The target was the protein component of ribonuclease P from the Patescibacteria group: MLPKANRLSKNKDISRVFKEGKLVRNDYLSLKFFKNQLTVSRFAFVVSLKVSKKAHLRNKIKRQLRESVRLRLRFIKAGFDAILKAEPGIKNKDYRQISDATLNLLEKSGLSV

The starting design was a 63-residue helical minibinder: SLILKIFAEYMDLDIDFALDYLEFNGLKTSKEVINFFKDFDEYFEEFVEAEEKRNGKSSSSNH

Predicted complex (target, then binder):
């Protein structure tokens, strides 16, 4: 599970990232992010509704995205609020592919240390 | 409401927090919620319509 300090959950913070965040994408994922005033980065995870009609499948993908970020927290720049979205291209990808796509997107976004 | 439940699941929020989120953004109707999220997830409207049909109720007025 992602540590509580790294969870983006408050409505005003989510809304600000959504409205004002920089958007970067790759084949499977998109990231919208905004600099915060904290000493940590915080993440929210969403899955495109096109990926599956079944909530349990979308929730499985959300858990895989959370784990991919959790394992890399010390290699991610602090001070950003981010929304990571699984795009329709993620359908039928395994955890290794999802994890590799997450790393690629963080690097492309300039958020890797 | 169905829209609220879809939104809450999408954002990984409790239903009460999802209500607060919509209120904070001034989103009061299903149309406003859908329009707000179309730029974030282009499939949101299609998904809501499909879920409304699956529930088997004529919840929308045909007026």
């Amino acid at each position: 599970m992602l540590p509580k300090a790294n969870r983006l959950s408050k409505n005003k913070d989510i809304s600000r990232v959504f409205k004002e965040g920089k958007l970067v994408r790759n084949d499977y994922l998109s990231l919208k992010f905004f600099k915060n005033q904290l000493t940590v980065s915080r993440f929210a995870f969403v899955v495109s509704l096109k990926v599956s009609k079944k909530a349990h499948l979308r929730n499985k993908i959300k858990r895989q995205l959370r784990e991919s970020v959790r394992l890399r927290l010390r290699f991610i720049k602090a001070g950003f609020d981010a929304i990571l979205k699984a795009e329709p291209g993620i359908k039928n990808k395994d955890y290794r592919q999802i994890s590799d796509a997450t790393l690629n997107l963080l690097e492309k976004s300039g958020l890797s240390v | 409401s169905l829209i609220l439940k879809i939104f809450a699941e999408y954002m990984d929020l409790d239903i009460d927090f999802a209500l607060d989120y919509l209120e904070f953004n001034g989103l009061k109707t299903s149309k406003e919620v859908i329009n707000f999220f179309k730029d974030f997830d282009e499939y949101f409207e299609e998904f809501v319509e499909a879920e409304e049909k699956r529930n088997g109720k004529s919840s929308s007025s045909n007026h």

The site mixed exposed hydrophobic side chains with positive charge. One target helix presented Asn11, Ile14, Ser15 and Phe18, a strand supplied Lys85, and another stretch carried Leu49, Lys50, Arg58 and Lys62. All structures and binding changes here came from a prediction model and its scoring of the interface, not from lab measurements. Each step made substitutions in the binder that was the running best and was compared with it.

## Step 1: Tyr43 to Glu, Phe47 to Leu

In the binder's fourth helix, Tyr43 rested on target Lys50, and Phe47 on target Leu49 and Lys53. The variant was inferior by the score. It had no reliable pose, so its new contacts were unknown, but removing two aromatic rings probably cost packing surface.

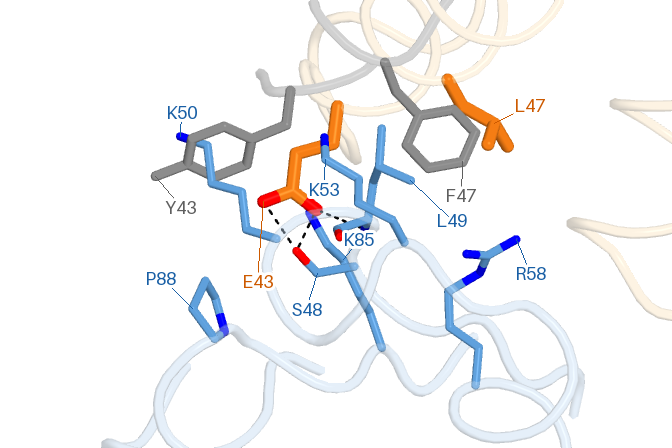
Tyr43 to Glu and Phe47 to Leu near target Leu49, Lys50 and Lys53, with old side chains gray, new ones orange and target residues blue. Dashes in these pictures mark polar contacts in a single prediction; the text counts only contacts that most of the models share.

## Step 2: Glu9 to Tyr, Tyr10 to Phe

In the first helix, Glu9 touched target Ala55 and formed a salt bridge with Arg58, while Tyr10 lay against target Val46 and Leu49. This pair also scored as inferior. Its placement was uncertain, and either the lost charge or the lost hydroxyl could have mattered.

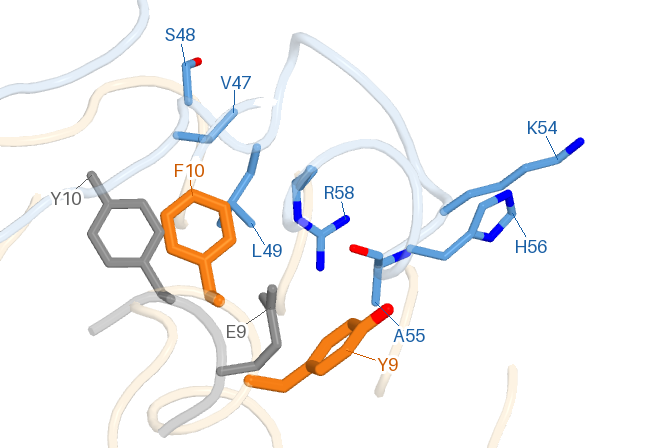
Glu9 to Tyr and Tyr10 to Phe, overlaid on the earlier pose near target Leu49, Ala55 and Arg58.

## Step 3: Tyr43 to Arg, Glu46 to His

Binder Tyr43 leaned on target Lys50, which binder Glu46 only grazed. By the score, the result was far inferior. No dependable pose emerged, but adding a positive charge and removing a negative one beside a lysine plausibly caused repulsion.

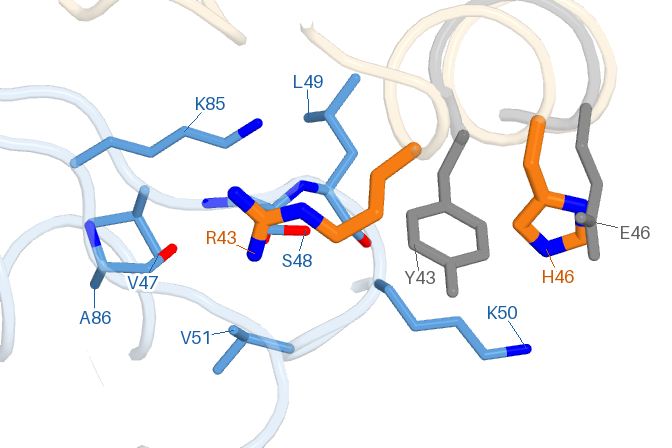
Tyr43 to Arg and Glu46 to His, overlaid on the earlier pose near target Lys50.

## Step 4: Phe40 to Lys, Tyr43 to Glu

Phe40, in the third helix, met target Phe18 and hydrogen-bonded through its backbone to target Lys85, while Tyr43 met target Lys50. Replacing both gave a far inferior score. The model could not settle the complex, perhaps because two separate patches had each lost a ring.

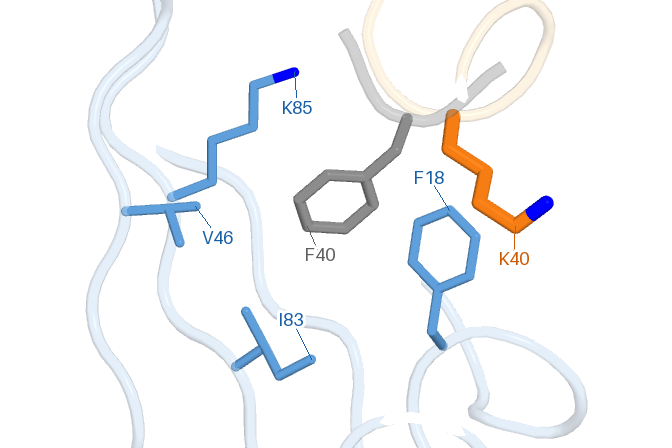
Phe40 to Lys, overlaid on the earlier pose near target Phe18 and Lys85.

## Step 5: Glu9 to Tyr, Phe24 to Glu

Glu9 paired with target Arg58, and Phe24, in the second helix, covered target Asn11, Lys12 and Ser15. The combination proved inferior by the score. Its contacts were unresolved, leaving the lost salt bridge and the lost ring as possible causes.

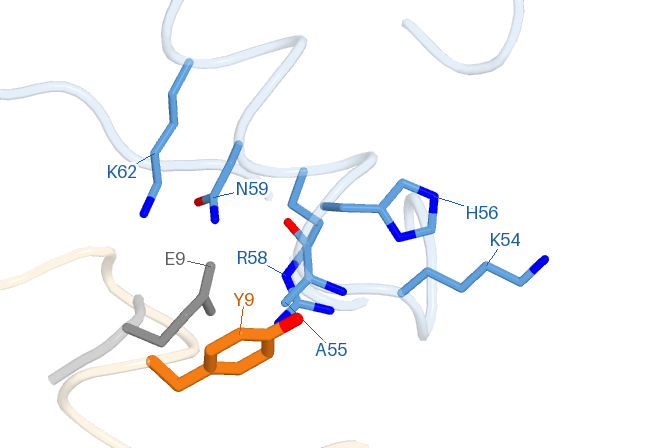
Glu9 to Tyr, overlaid on the earlier pose near target Ala55 and Arg58.

## Step 6: Asn25 to Thr, Phe44 to Met

Asn25, in the second helix, hydrogen-bonded to target Ser15, and Phe44, in the fourth, pressed on target Leu49. The score rated this variant far inferior, and its pose was unreliable. Threonine may have been too short for the bond, or methionine a poor substitute for a flat ring.

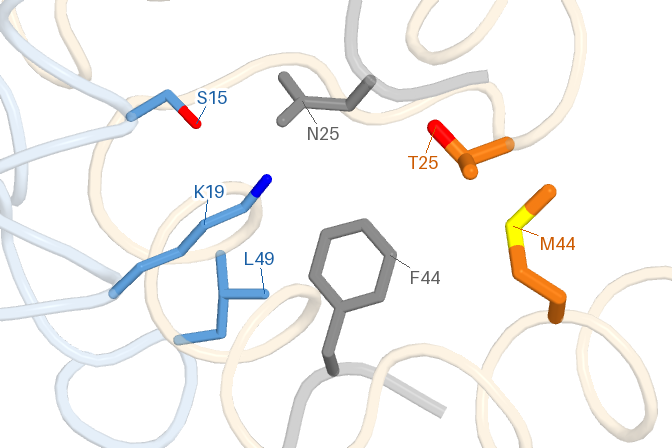
Asn25 to Thr and Phe44 to Met, overlaid on the earlier pose near target Ser15, Lys19 and Leu49.

## Step 7: Tyr21 to Phe, Phe40 to Asp

Tyr21, in the second helix, lay across target Asn11, Ile14 and Ser15, while Phe40 sat against target Phe18. This variant was far superior by the score, and it replaced the start as the running best.

Phe21 now contacted target Asn11, Ser15 and Phe18. Asp40 still touched target Phe18 and added a salt bridge to target Lys32. A less polar ring probably suited the helix face, and an acid the nearby lysine, though this step alone could not divide the credit.

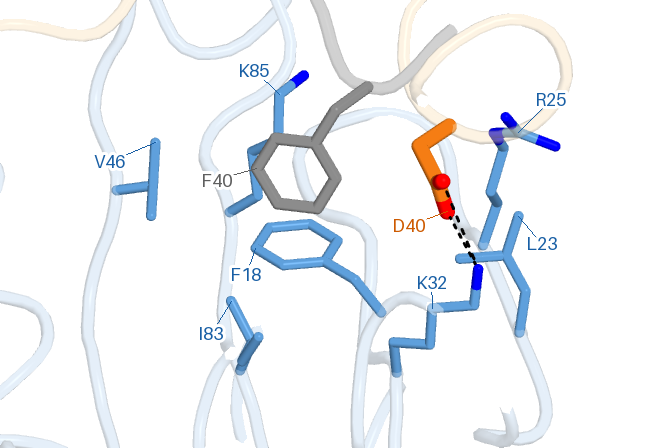
Phe40 to Asp among target Phe18, Lys32 and Lys85.

## Step 8: Met11 to Lys, Asp12 to Leu

Met11, ending the first helix, brushed target Val46 and Val47. In the following loop, Asp12 now formed salt bridges with target Arg58 and Lys62. The substitutions left the design far inferior by the score. It could not be placed reliably, perhaps because it had lost an acid and gained a base facing a positive patch.

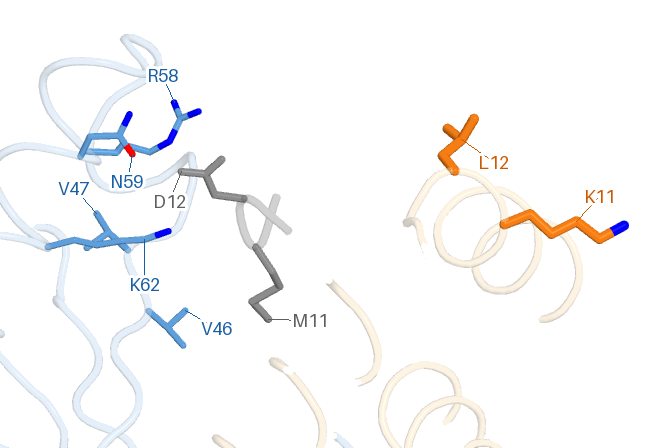
Met11 to Lys and Asp12 to Leu, overlaid on the earlier pose near target Val46, Arg58 and Lys62.

## Step 9: Phe37 to Tyr, Asp39 to Ala

In the third helix, Phe37 contacted target Phe18, and the Asp39 backbone hydrogen-bonded to target Arg25. The outcome was a far inferior score, with no trustworthy pose. Alanine could in principle keep a backbone bond, so the lost charge or the added hydroxyl seemed likelier causes.

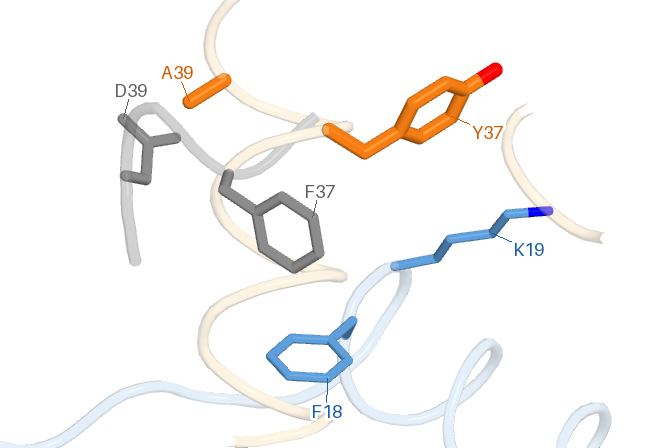
Phe37 to Tyr and Asp39 to Ala, overlaid on the earlier pose near target Phe18 and Lys19.

## Step 10: Tyr43 to Glu

In the running best, Tyr43 lay against target Lys50 and Pro88. On its own, this substitution was far inferior by the score. The new contacts were uncertain, but the result suggested that a ring against the proline and the lysine's carbon chain was worth more than an opposite charge.

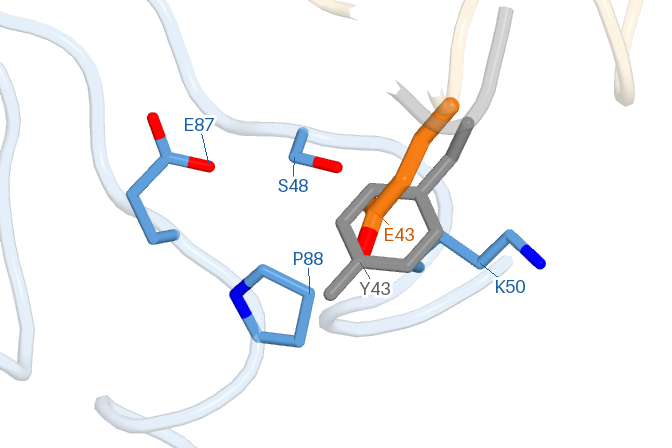
Tyr43 to Glu beside target Lys50, Glu87 and Pro88.

## Step 11: Phe17 to Ser

Phe17, in the second helix, covered target Asn11 and Ile14. Serine there scored as far inferior and left the pose in doubt. A small polar side chain probably could not replace the ring's hydrophobic contact with the isoleucine.

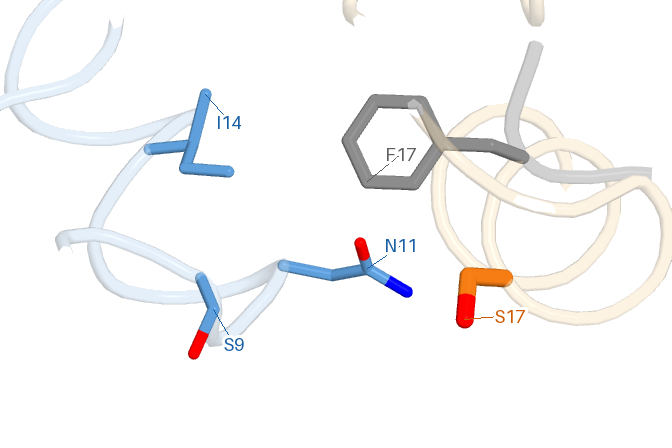
Phe17 to Ser beside target Ser9, Asn11 and Ile14.

## Step 12: Asp12 to Ile

Asp12, the partner of target Arg58 and Lys62, was now replaced alone. The variant came out far inferior by the score. Although no firm pose was available, isoleucine cannot form salt bridges, which pointed to a need for the loop's negative charge.

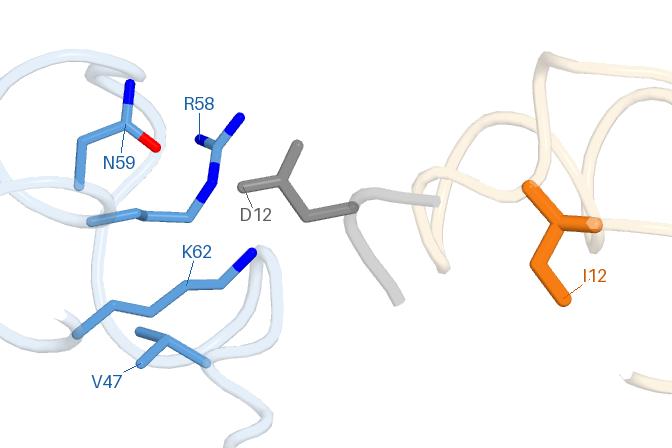
Asp12 to Ile, overlaid on the earlier pose near target Arg58 and Lys62.

## Step 13: Glu9 to Tyr, Asn25 to Lys

Glu9 now rested on target Leu49, and Asn25 hydrogen-bonded to target Ser15 and Lys19. By the score, the pair was far inferior, and its geometry was uncertain. The new lysine may have repelled target Lys19, although binder Tyr9 could have shared the blame.

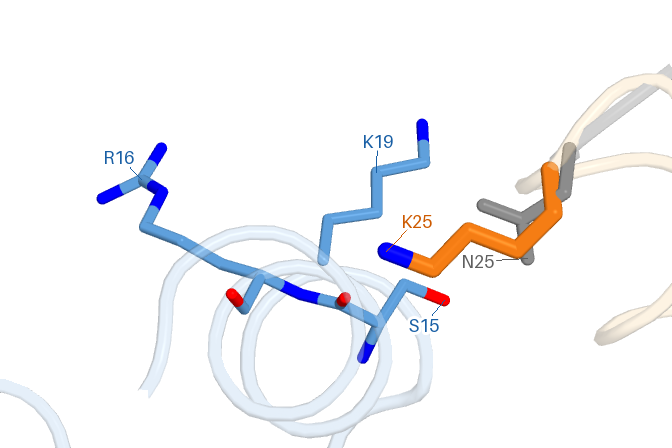
Asn25 to Lys, overlaid on the earlier pose near target Ser15, Arg16 and Lys19.

## Step 14: Phe24 to Lys

Binder Phe24 lay over target Lys12 and Ser15. Lysine in its place earned a far inferior score. The model found no convincing arrangement, plausibly because ring packing had given way to like charges facing each other.

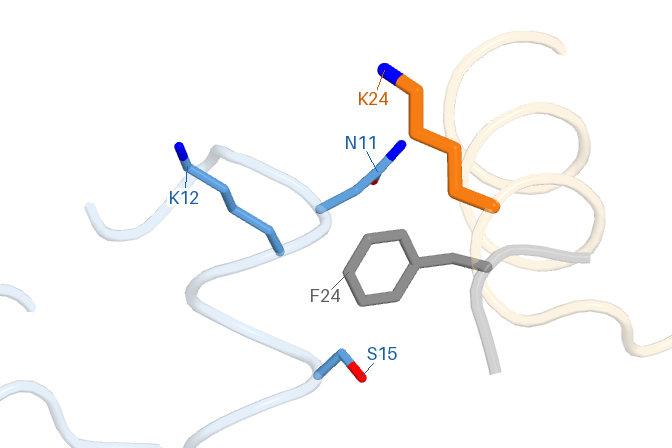
Phe24 to Lys beside target Asn11, Lys12 and Ser15.

## Step 15: Phe21 to Tyr

This substitution restored the starting tyrosine while keeping binder Asp40. Phe21 had touched target Asn11, Ser15 and Phe18. The reversal was far inferior by the score, showing that Phe21 mattered in this background. With the pose unresolved, one possible reason was that the hydroxyl crowded the interface or was buried without a partner.

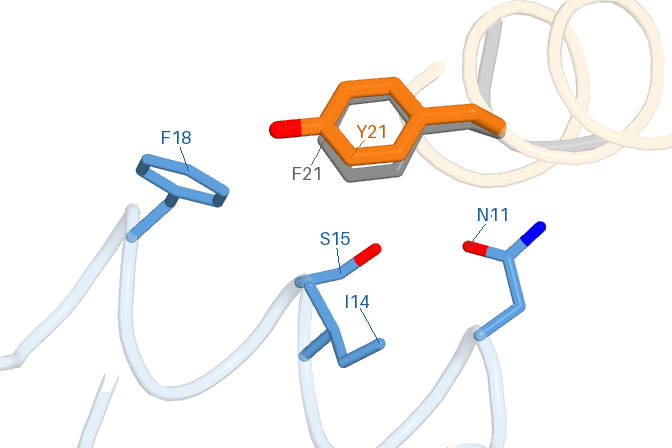
Phe21 to Tyr, overlaid on the earlier pose near target Asn11, Ser15 and Phe18.

## Step 16: Asp12 to Trp, Tyr43 to Trp

Asp12 bridged target Arg58 and Lys62, while Tyr43 contacted target Lys50 and Pro88. The double tryptophan variant scored as far inferior and lacked a reliable pose. Losing the acid may have been enough, so this said little about tryptophan at position 43.

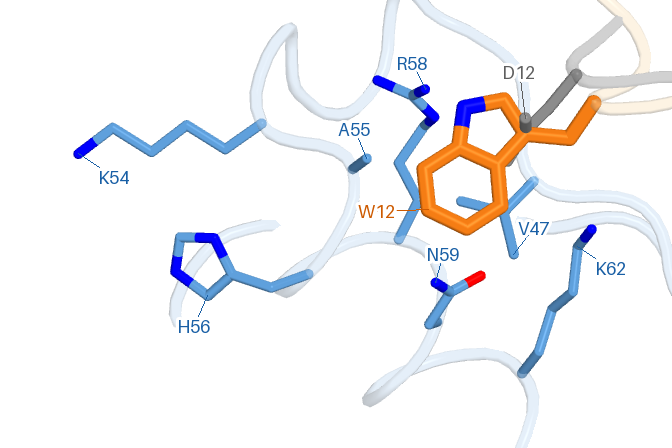
Asp12 to Trp, overlaid on the earlier pose near target Arg58 and Lys62.

## Step 17: Met11 to Phe

Binder Met11 made only glancing contact with target Val46 and Val47. Phenylalanine was superior by the score and joined the running best.

The ring merely skimmed the same valines and target Lys85, while binder Asp40 gained a backbone hydrogen bond to that lysine. Such light contacts did not fully explain the gain, though the ring may have adjusted how the binder sat.

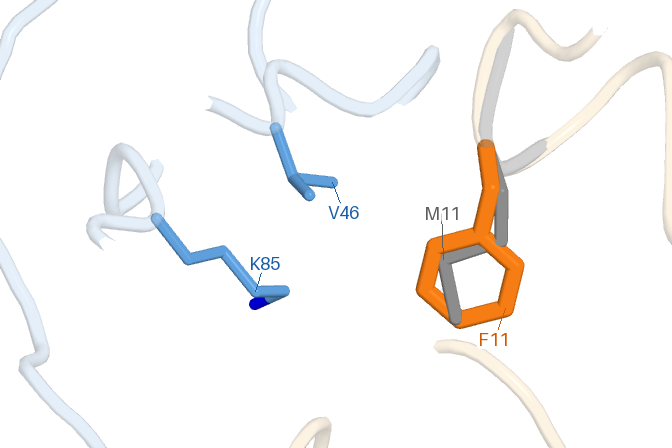
Met11 to Phe beside target Val46 and Lys85.

## What the predictions favored

The best design carried Met11 to Phe, Tyr21 to Phe and Phe40 to Asp, and was far superior to the start by the score: SLILKIFAEYFDLDIDFALDFLEFNGLKTSKEVINFFKDDDEYFEEFVEAEEKRNGKSSSSNH

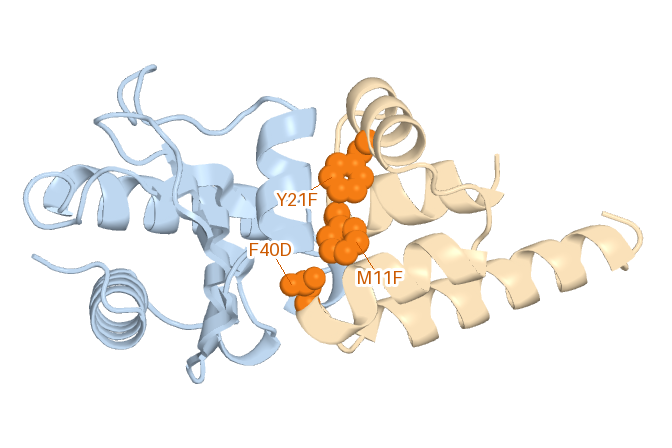
The final complex, with the target pale blue, the binder pale orange and the side chains that differ from the start as orange spheres.

The predictions favored aromatic rings along the target helix from Asn11 to Lys19. Single substitutions supported binder Phe17, Phe21 and Phe24, with phenylalanine preferred over tyrosine at 21. Binder Phe36 and Phe37 extended this cover over target Phe18, and binder Asn25 added hydrogen bonds, though none of these was tested alone. Elsewhere in the binder, the model preferred tyrosine at 43, against target Lys50 and Pro88, and phenylalanine at 11. Binder Tyr10 also made a backbone-to-backbone hydrogen bond with target Leu49.

Around the rings, the favored design set acids against the target's bases: Asp12 with target Arg58 and Lys62, Asp40 with target Lys32, Asp41 with target Lys85, and Glu46 with target Lys50. Of these acids, only Asp12 was changed alone. For predicted binding, the changes to avoid were removing that acid, adding positive charge opposite this basic surface, and trading the rings at 17, 24 or 43 for small polar or charged side chains, even when the charge looked complementary.